# Substitutions in a nanobody against a Bradyrhizobium DUF6894 protein

The surface covered by the starting nanobody spans one face of a helix, a largely hydrophobic stretch of neighbouring strands and parts of the nearby loops. It belongs to a DUF6894 domain-containing protein from an unclassified Bradyrhizobium. All structures and binding effects described here are predicted, not measured.

Target sequence: MPRYSFHLNRNDKAALDIAGLTFLDHQAAWEEATMACGEMIRTIDGHLQPGAGWRMEVTDEAGKLIYRLRFIAESFE

Starting nanobody: QVQLQESGGGLVQTGGSLRLSCKASGRKFKKLFTAWSRQAPGKQREFVASIFRSGEHQYYSGSVKGRFTVSRDNAKETVYLQMNDLKPEDSAVYYCAALPLEGDPDDEDADNYWGRGTQVTVSS

A model of the two together, with the target as the first chain:
Amino acid sequence: MPRYSFHLNRNDKAALDIAGLTFLDHQAAWEEATMACGEMIRTIDGHLQPGAGWRMEVTDEAGKLIYRLRFIAESFE
Amino acid sequence: QVQLQESGGGLVQTGGSLRLSCKASGRKFKKLFTAWSRQAPGKQREFVASIFRSGEHQYYSGSVKGRFTVSRDNAKETVYLQMNDLKPEDSAVYYCAALPLEGDPDDEDADNYWGRGTQVTVSS
């Protein structure tokens, strides 16, 4: 099965790499990355500050970026 | 602030089992994403397993999937790594890492926290 990595970035800083995950294909990796992002938001539990952001990036075994998910909090005043 | 204390390493025969513990302390334990990594001599540190606060999602590298189980006890502020069917290539220093997921830009503890590591040696 192909290998993928999830790269977690907080406020544009590399936070944690989850490497060597195996999924059937790109679509399976995408689905898991979206579920992982849901868990991140739930774990923040309403404490996300405006101006903060998270980015989840998915790369294949060669290191090619295939997906990016971003969360951006902004306030307007 | 979070402090991590790893335990449970040691010497074991091929096919044996070990259970590693990572005790975290600090106000933010329930907000932490935690991971196990390992580093063998002469190799780069590699991801092993991770778990979210809920315990509903666990991730494993392909090299350990099916043999290792990560779990979390929020009441004890502890993350475990159960390692079964151990092989010589599993020999490494195992590190616990924690990532606070709160998005406070002024938080001085925004970086990952790492433990000192625990040695696992699997003999043939």

Numbering is sequential along each chain and follows no antibody scheme. Among the nanobody's binding loops, CDR2 lies along the target helix from E32 to T43, CDR1 touches target L16, I18 and H47, and CDR3 reaches target R10, K13 and W54. Each round makes substitutions in the baseline, the best nanobody so far.

## Round 1: H57I+Y59N

In CDR2, H57 rests on target M35 and E39, while Y59 touches target L21 and hydrogen-bonds to E32. H57I+Y59N is predicted to weaken binding and is dropped. The variant has no reliable placement on the target. Asparagine may be too short to replace the tyrosine, but the two effects cannot be separated.

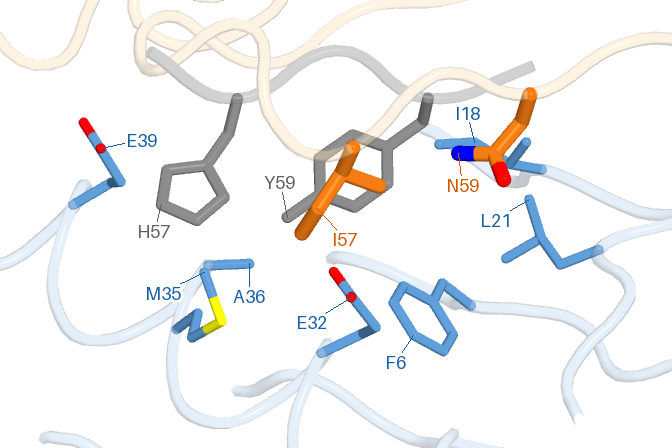
H57I+Y59N, with old side chains in gray, new ones in orange and target residues, including L21, E32, M35 and E39, in blue. Only one of the repeated predictions is pictured each time, with dashes for its possible hydrogen bonds; some don't hold up in repeat predictions, and the text doesn't count them.

## Round 2: F33L+F52E

F33 in CDR1 covers target L16 and I18, and F52 in CDR2 meets target A36, E39 and M40. Carrying F33L+F52E, the modelled complex appears less stable than the baseline, which stays. No dependable binding geometry emerges. Glutamate plausibly suits this site poorly, bringing negative charge to nonpolar surface beside target E39, though F33L may contribute.

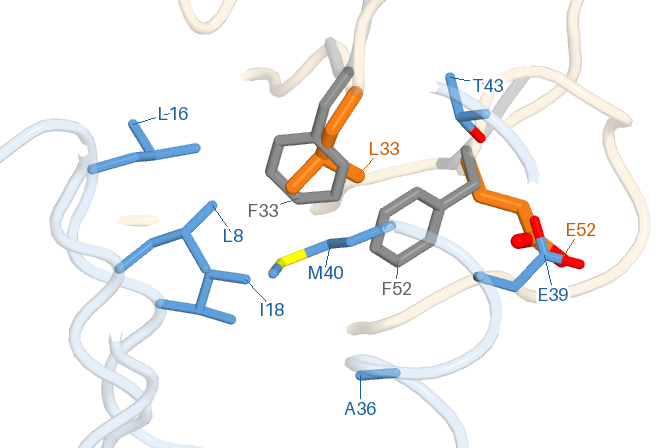
F33L+F52E, overlaid on the earlier design's pose, with target L16, I18, A36, E39 and M40.

## Round 3: K31N+A110W

K31 in CDR1 touches target H47, and the backbone of A110 in CDR3 hydrogen-bonds to target R10. The K31N+A110W variant is predicted to bind more strongly and becomes the baseline.

W110 keeps the backbone bond and also lies against R10, while N31 has no persistent partner. Nanobody L32 gains target T43, although L99 and L101 lose some interactions. Covering the arginine may help, but neither substitution is tested alone.

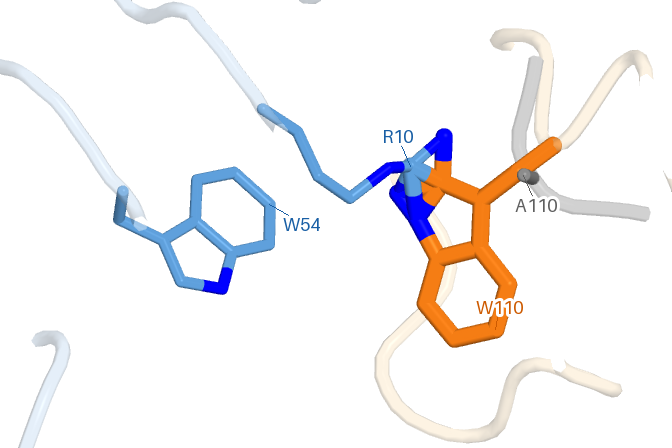
A110W with target R10 and W54.

## Round 4: L32R+F33L

In CDR1, L32 contacts target M40 and T43, and F33 contacts target L16 and I18. In the L32R+F33L variant, predicted recognition of the target is about equal to that of the baseline, which is retained.

The nanobody shifts, with R32 grazing T43 and L33 keeping only L16. A new salt bridge from nanobody R53 to target D45 may help offset lost CDR3 hydrogen bonds.

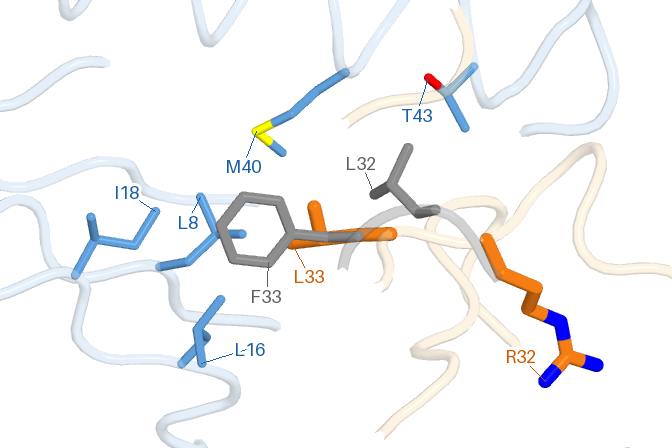
L32R+F33L with target L16, I18, M40 and T43.

## Round 5: R53P+H57L

In CDR2, R53 only brushes target T43, and H57 leans on target E39. R53P+H57L strengthens predicted binding and is carried forward.

P53 settles against T43, L57 spans target M35, A36 and E39, and nanobody Y59 gains target F6 and A36. Compact nonpolar side chains probably fit this helix face well, since even its glutamate and threonine offer carbon surface. The credit belongs to the pair.

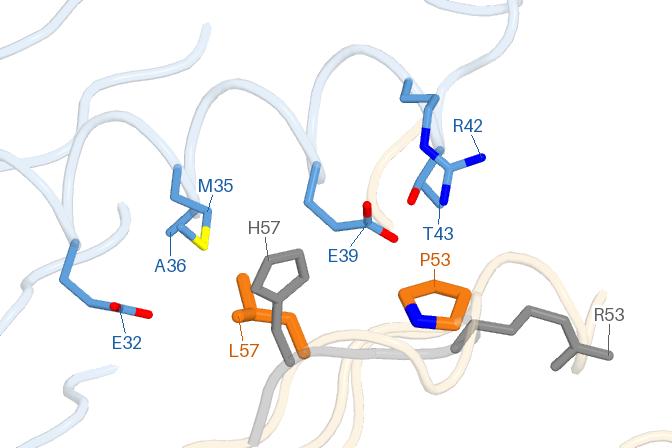
R53P+H57L with target M35, A36, E39 and T43.

## Round 6: F33I

F33 in CDR1 now sits against target strand residues L8, L16 and I18. Carrying F33I, the modelled complex appears more stable, and the variant becomes the baseline.

I33 contacts target M40 instead, while nanobody F52 picks up I18 and P53 reaches target E39. The smaller, β-branched side chain may let its neighbours seat more closely, which could matter more than its own contact.

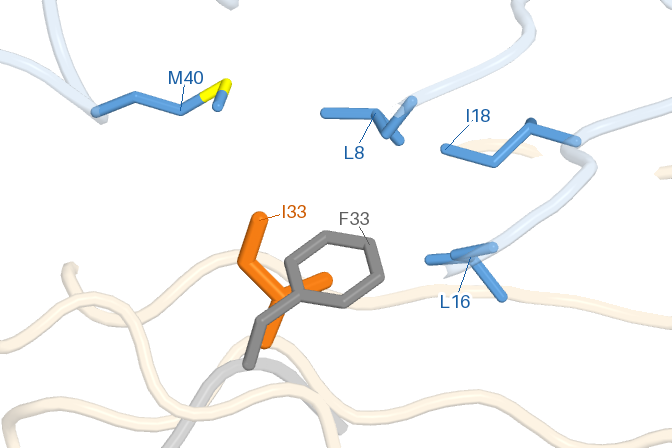
F33I with target L8, L16, I18 and M40.

## Round 7: D107A

D107 in CDR3 has no lasting contact with the target. The D107A variant is expected to bind about as strongly as the baseline and is not adopted. A107 is likewise unengaged, which probably explains the tolerance. New contacts from nanobody P105 to target A52 and from N112 to target A15 bring no evident benefit.

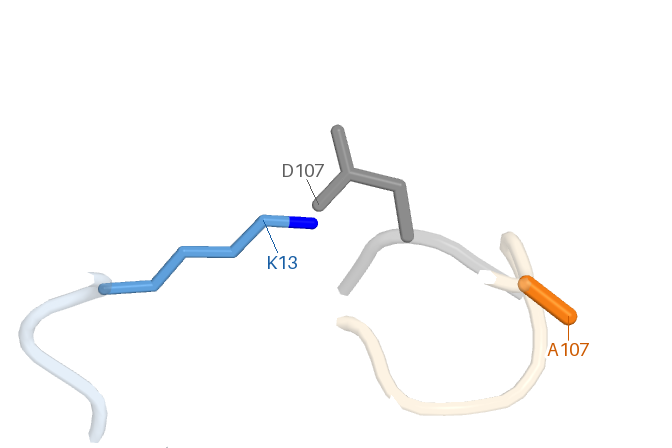
D107A with target K13.

## Round 8: P53N+Y59N

In CDR2, P53 meets target E39 and T43, while Y59 nestles among target F6, I18 and L21 and hydrogen-bonds to E32. In the P53N+Y59N variant, predicted recognition is far poorer, and the baseline stands.

The variant cannot be placed with confidence. Both variants containing Y59N fare badly, suggesting that the tyrosine anchors the interface, although each carries a second substitution.

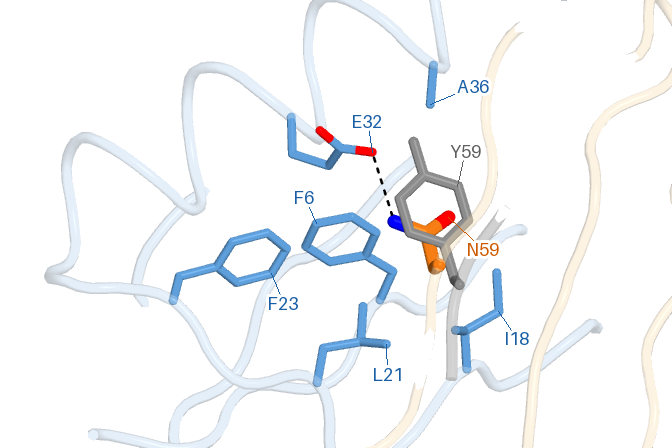
Y59N with target F6, I18, L21 and E32.

## Round 9: S50L+L99D

S50 in CDR2 touches target I18, and L99 in CDR3 lies against target A15 and W54. S50L+L99D weakens computed binding and is set aside.

L50 adds target L16, while D99 forms a salt bridge with target R10 and a hydrogen bond to the L16 backbone but leaves W54. These gains may not repay the cost of stripping water from a carboxylate in hydrophobic surroundings. L50 could also crowd nanobody F52, which loses I18.

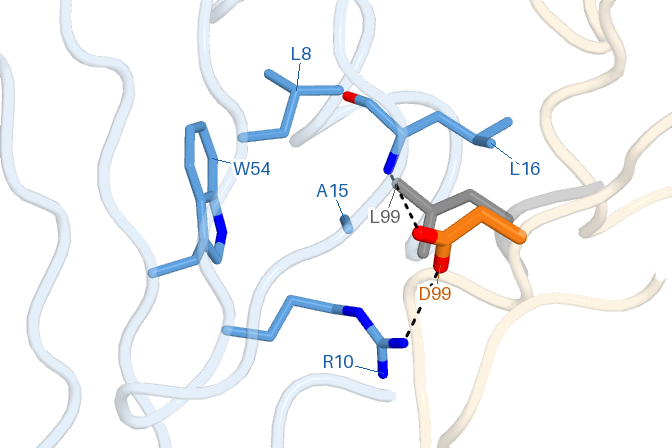
L99D with target R10, A15, L16 and W54.

## Round 10: P53Y+W110P

P53 in CDR2 rests on target E39 and T43, and W110 in CDR3 now covers target A15 and L16. Carrying P53Y+W110P, the modelled complex appears far less stable, so the baseline is kept.

Y53 retains only T43, and P110 merely skims target R10, K13 and A14. The size of the loss may reflect loop shape as well as reduced packing, because proline's backbone constraint is removed from one loop and imposed on another.

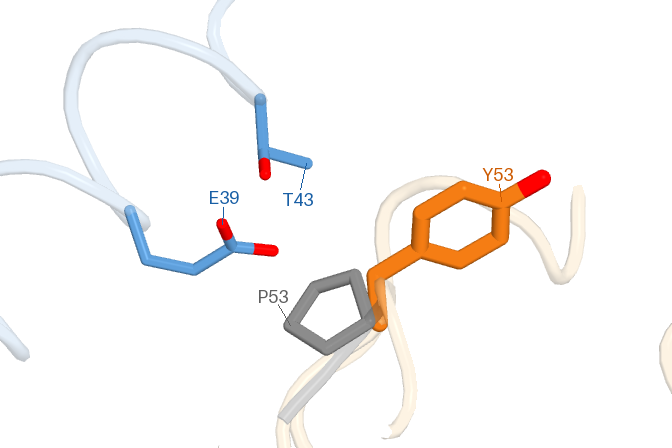
P53Y with target E39 and T43.

## Round 11: W110M

Nanobody W110, which contacts target A15 and L16, is replaced alone. The W110M variant is predicted to bind about as strongly as the baseline and is not taken up. M110 lies along target R10 instead, suggesting that an aromatic ring is dispensable here.

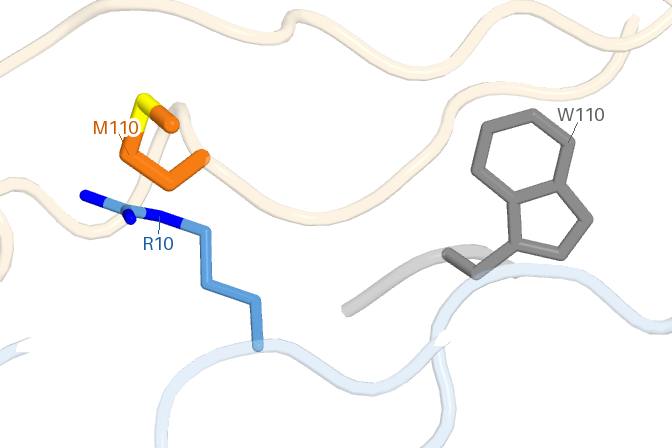
W110M with target R10, the old nanobody overlaid on the new pose.

## Round 12: G103P+W110D

In CDR3, G103 has no regular partner, and W110 touches target A15 and L16. In the G103P+W110D variant, computed recognition roughly matches that of the baseline, which remains.

P103 grazes target R10, and D110 engages it through a salt bridge and a backbone hydrogen bond. These polar gains may balance the lost tryptophan packing.

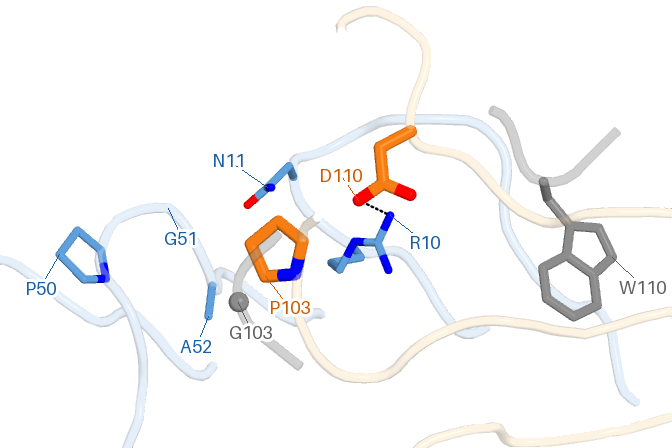
G103P+W110D with target R10, N11 and A52, the old nanobody overlaid on the new pose.

## Round 13: K28D+P100D+W110D+N112L

K28 in CDR1 and N112 in CDR3 lack stable contacts, P100 lightly touches target R10 and W54, and W110 meets target A15 and L16. K28D+P100D+W110D+N112L is predicted to strengthen binding and enters the baseline.

D110 hydrogen-bonds to the backbone of target A14, and L112 fits against A14 and L16. D28 stays unengaged and D100 remains marginal, while the nanobody G103 backbone gains a bond to R10. The leucine's packing and added negative charge near target R10 and K13 may both help, but individual contributions are unresolved.

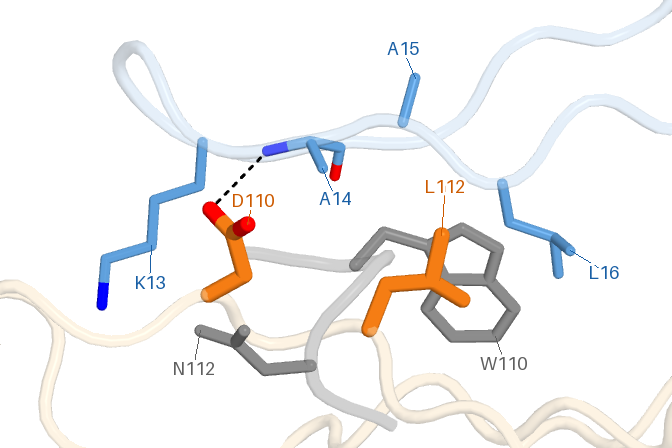
W110D+N112L with target K13, A14, A15 and L16, the old nanobody overlaid on the new pose.

## Round 14: E102V+P105I

In CDR3, E102 hydrogen-bonds to target H47, and P105 contacts target R10, Q49 and A52. Carrying E102V+P105I, the modelled complex appears more stable, and both substitutions are kept.

V102 sits against target I44 and H47, and I105 against target Q49, G51 and A52. The backbones of nanobody G103 and I105 now hydrogen-bond to Q49. The pair probably improves nonpolar fit, and replacing proline also makes a backbone NH available.

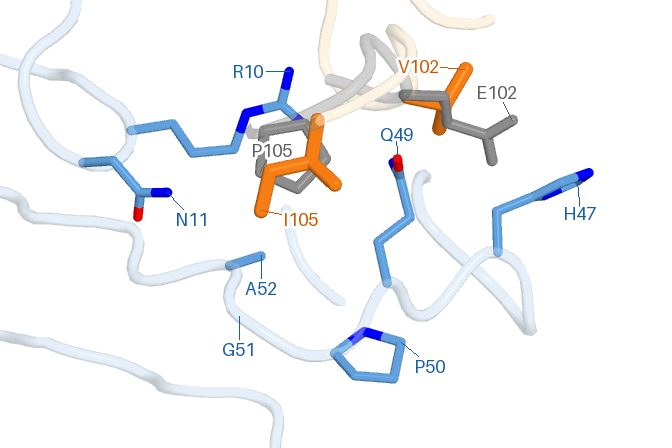
E102V+P105I with target H47, Q49, G51 and A52.

## Round 15: D111G

D111 in CDR3 forms salt bridges with target R10 and K13. The D111G variant is predicted to bind less strongly than the baseline, so D111 stays.

G111 holds no contact, and nanobody G103 and I105 lose their bonds to target Q49. The aspartate likely both pairs with the basic patch and steadies the loop, whereas glycine adds flexibility.

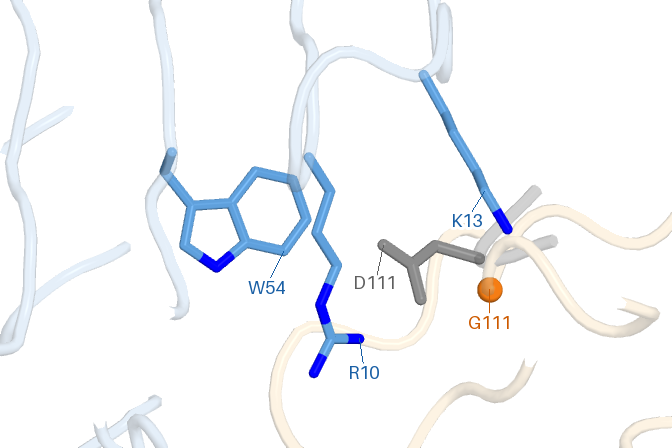
D111G with target R10, K13 and W54.

## Round 16: L57Y+G103P

L57 in CDR2 covers target M35, A36 and E39, and the G103 backbone in CDR3 hydrogen-bonds to target R10 and Q49. In the L57Y+G103P variant, predicted recognition is poorer, and the baseline is unchanged.

Y57 loses A36, P103 touches R10 without the former bonds, and nanobody I105 loses much of its hold. Proline, tolerated alongside W110D in round 12, may now disrupt backbone bonds that were absent then. Tyrosine may also be too bulky for the helix face.

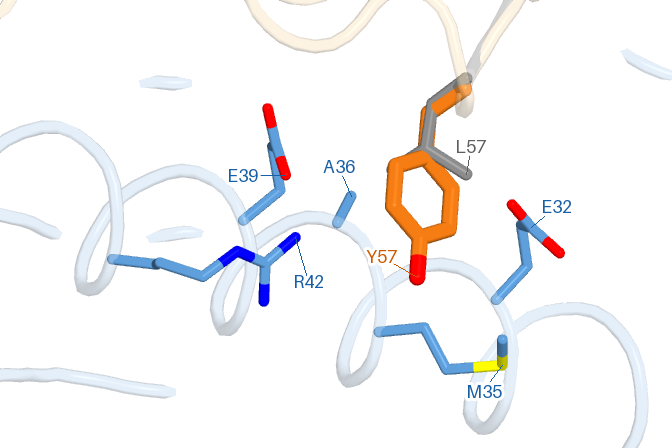
L57Y with target M35, A36 and E39.

## The resulting design and what the target favors

The best design carries the substitutions of rounds 3, 5, 6, 13 and 14, amounting to K28D+K31N+F33I+R53P+H57L+P100D+E102V+P105I+A110D+N112L. It is predicted to bind far better than the starting nanobody, through a confidently modelled interface.

Final nanobody: QVQLQESGGGLVQTGGSLRLSCKASGRDFKNLITAWSRQAPGKQREFVASIFPSGELQYYSGSVKGRFTVSRDNAKETVYLQMNDLKPEDSAVYYCAALDLVGDIDDEDDDLYWGRGTQVTVSS

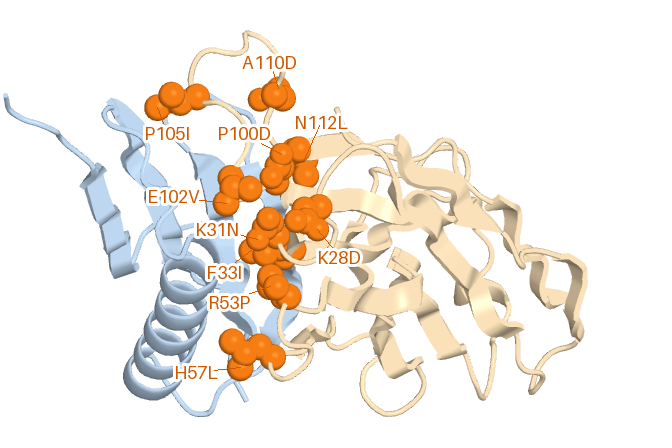
The whole final complex, with the target in pale blue, the nanobody in pale orange and side chains that differ from the start as orange spheres.

Along the target helix and adjoining strands, the predictions favor aromatic nanobody residues at F47, F52 and Y59, the last also hydrogen-bonding to target E32. Around them they favor compact nonpolar side chains at I33, P53 and L57, with S54 supplying a polar partner for target E39.

In CDR3, they favor aliphatic residues: L99 and L101 against target W54, V102 against I44 and H47, I105 near Q49 and A52, and L112 against A14 and L16. The target's basic R10 and K13 are well served by an acid at nanobody position 111, and glycine at 103 permits backbone bonds to R10 and Q49. Position 107 tolerates alanine, and position 110 accepts tryptophan, methionine or aspartate.

The predictions argue against removing nanobody D111. With less certainty, because the evidence comes from paired substitutions, they also disfavor acids at 52 or 99, shortening Y59, replacing P53, enlarging L57, and proline at 110 or at 103 once its backbone is engaged.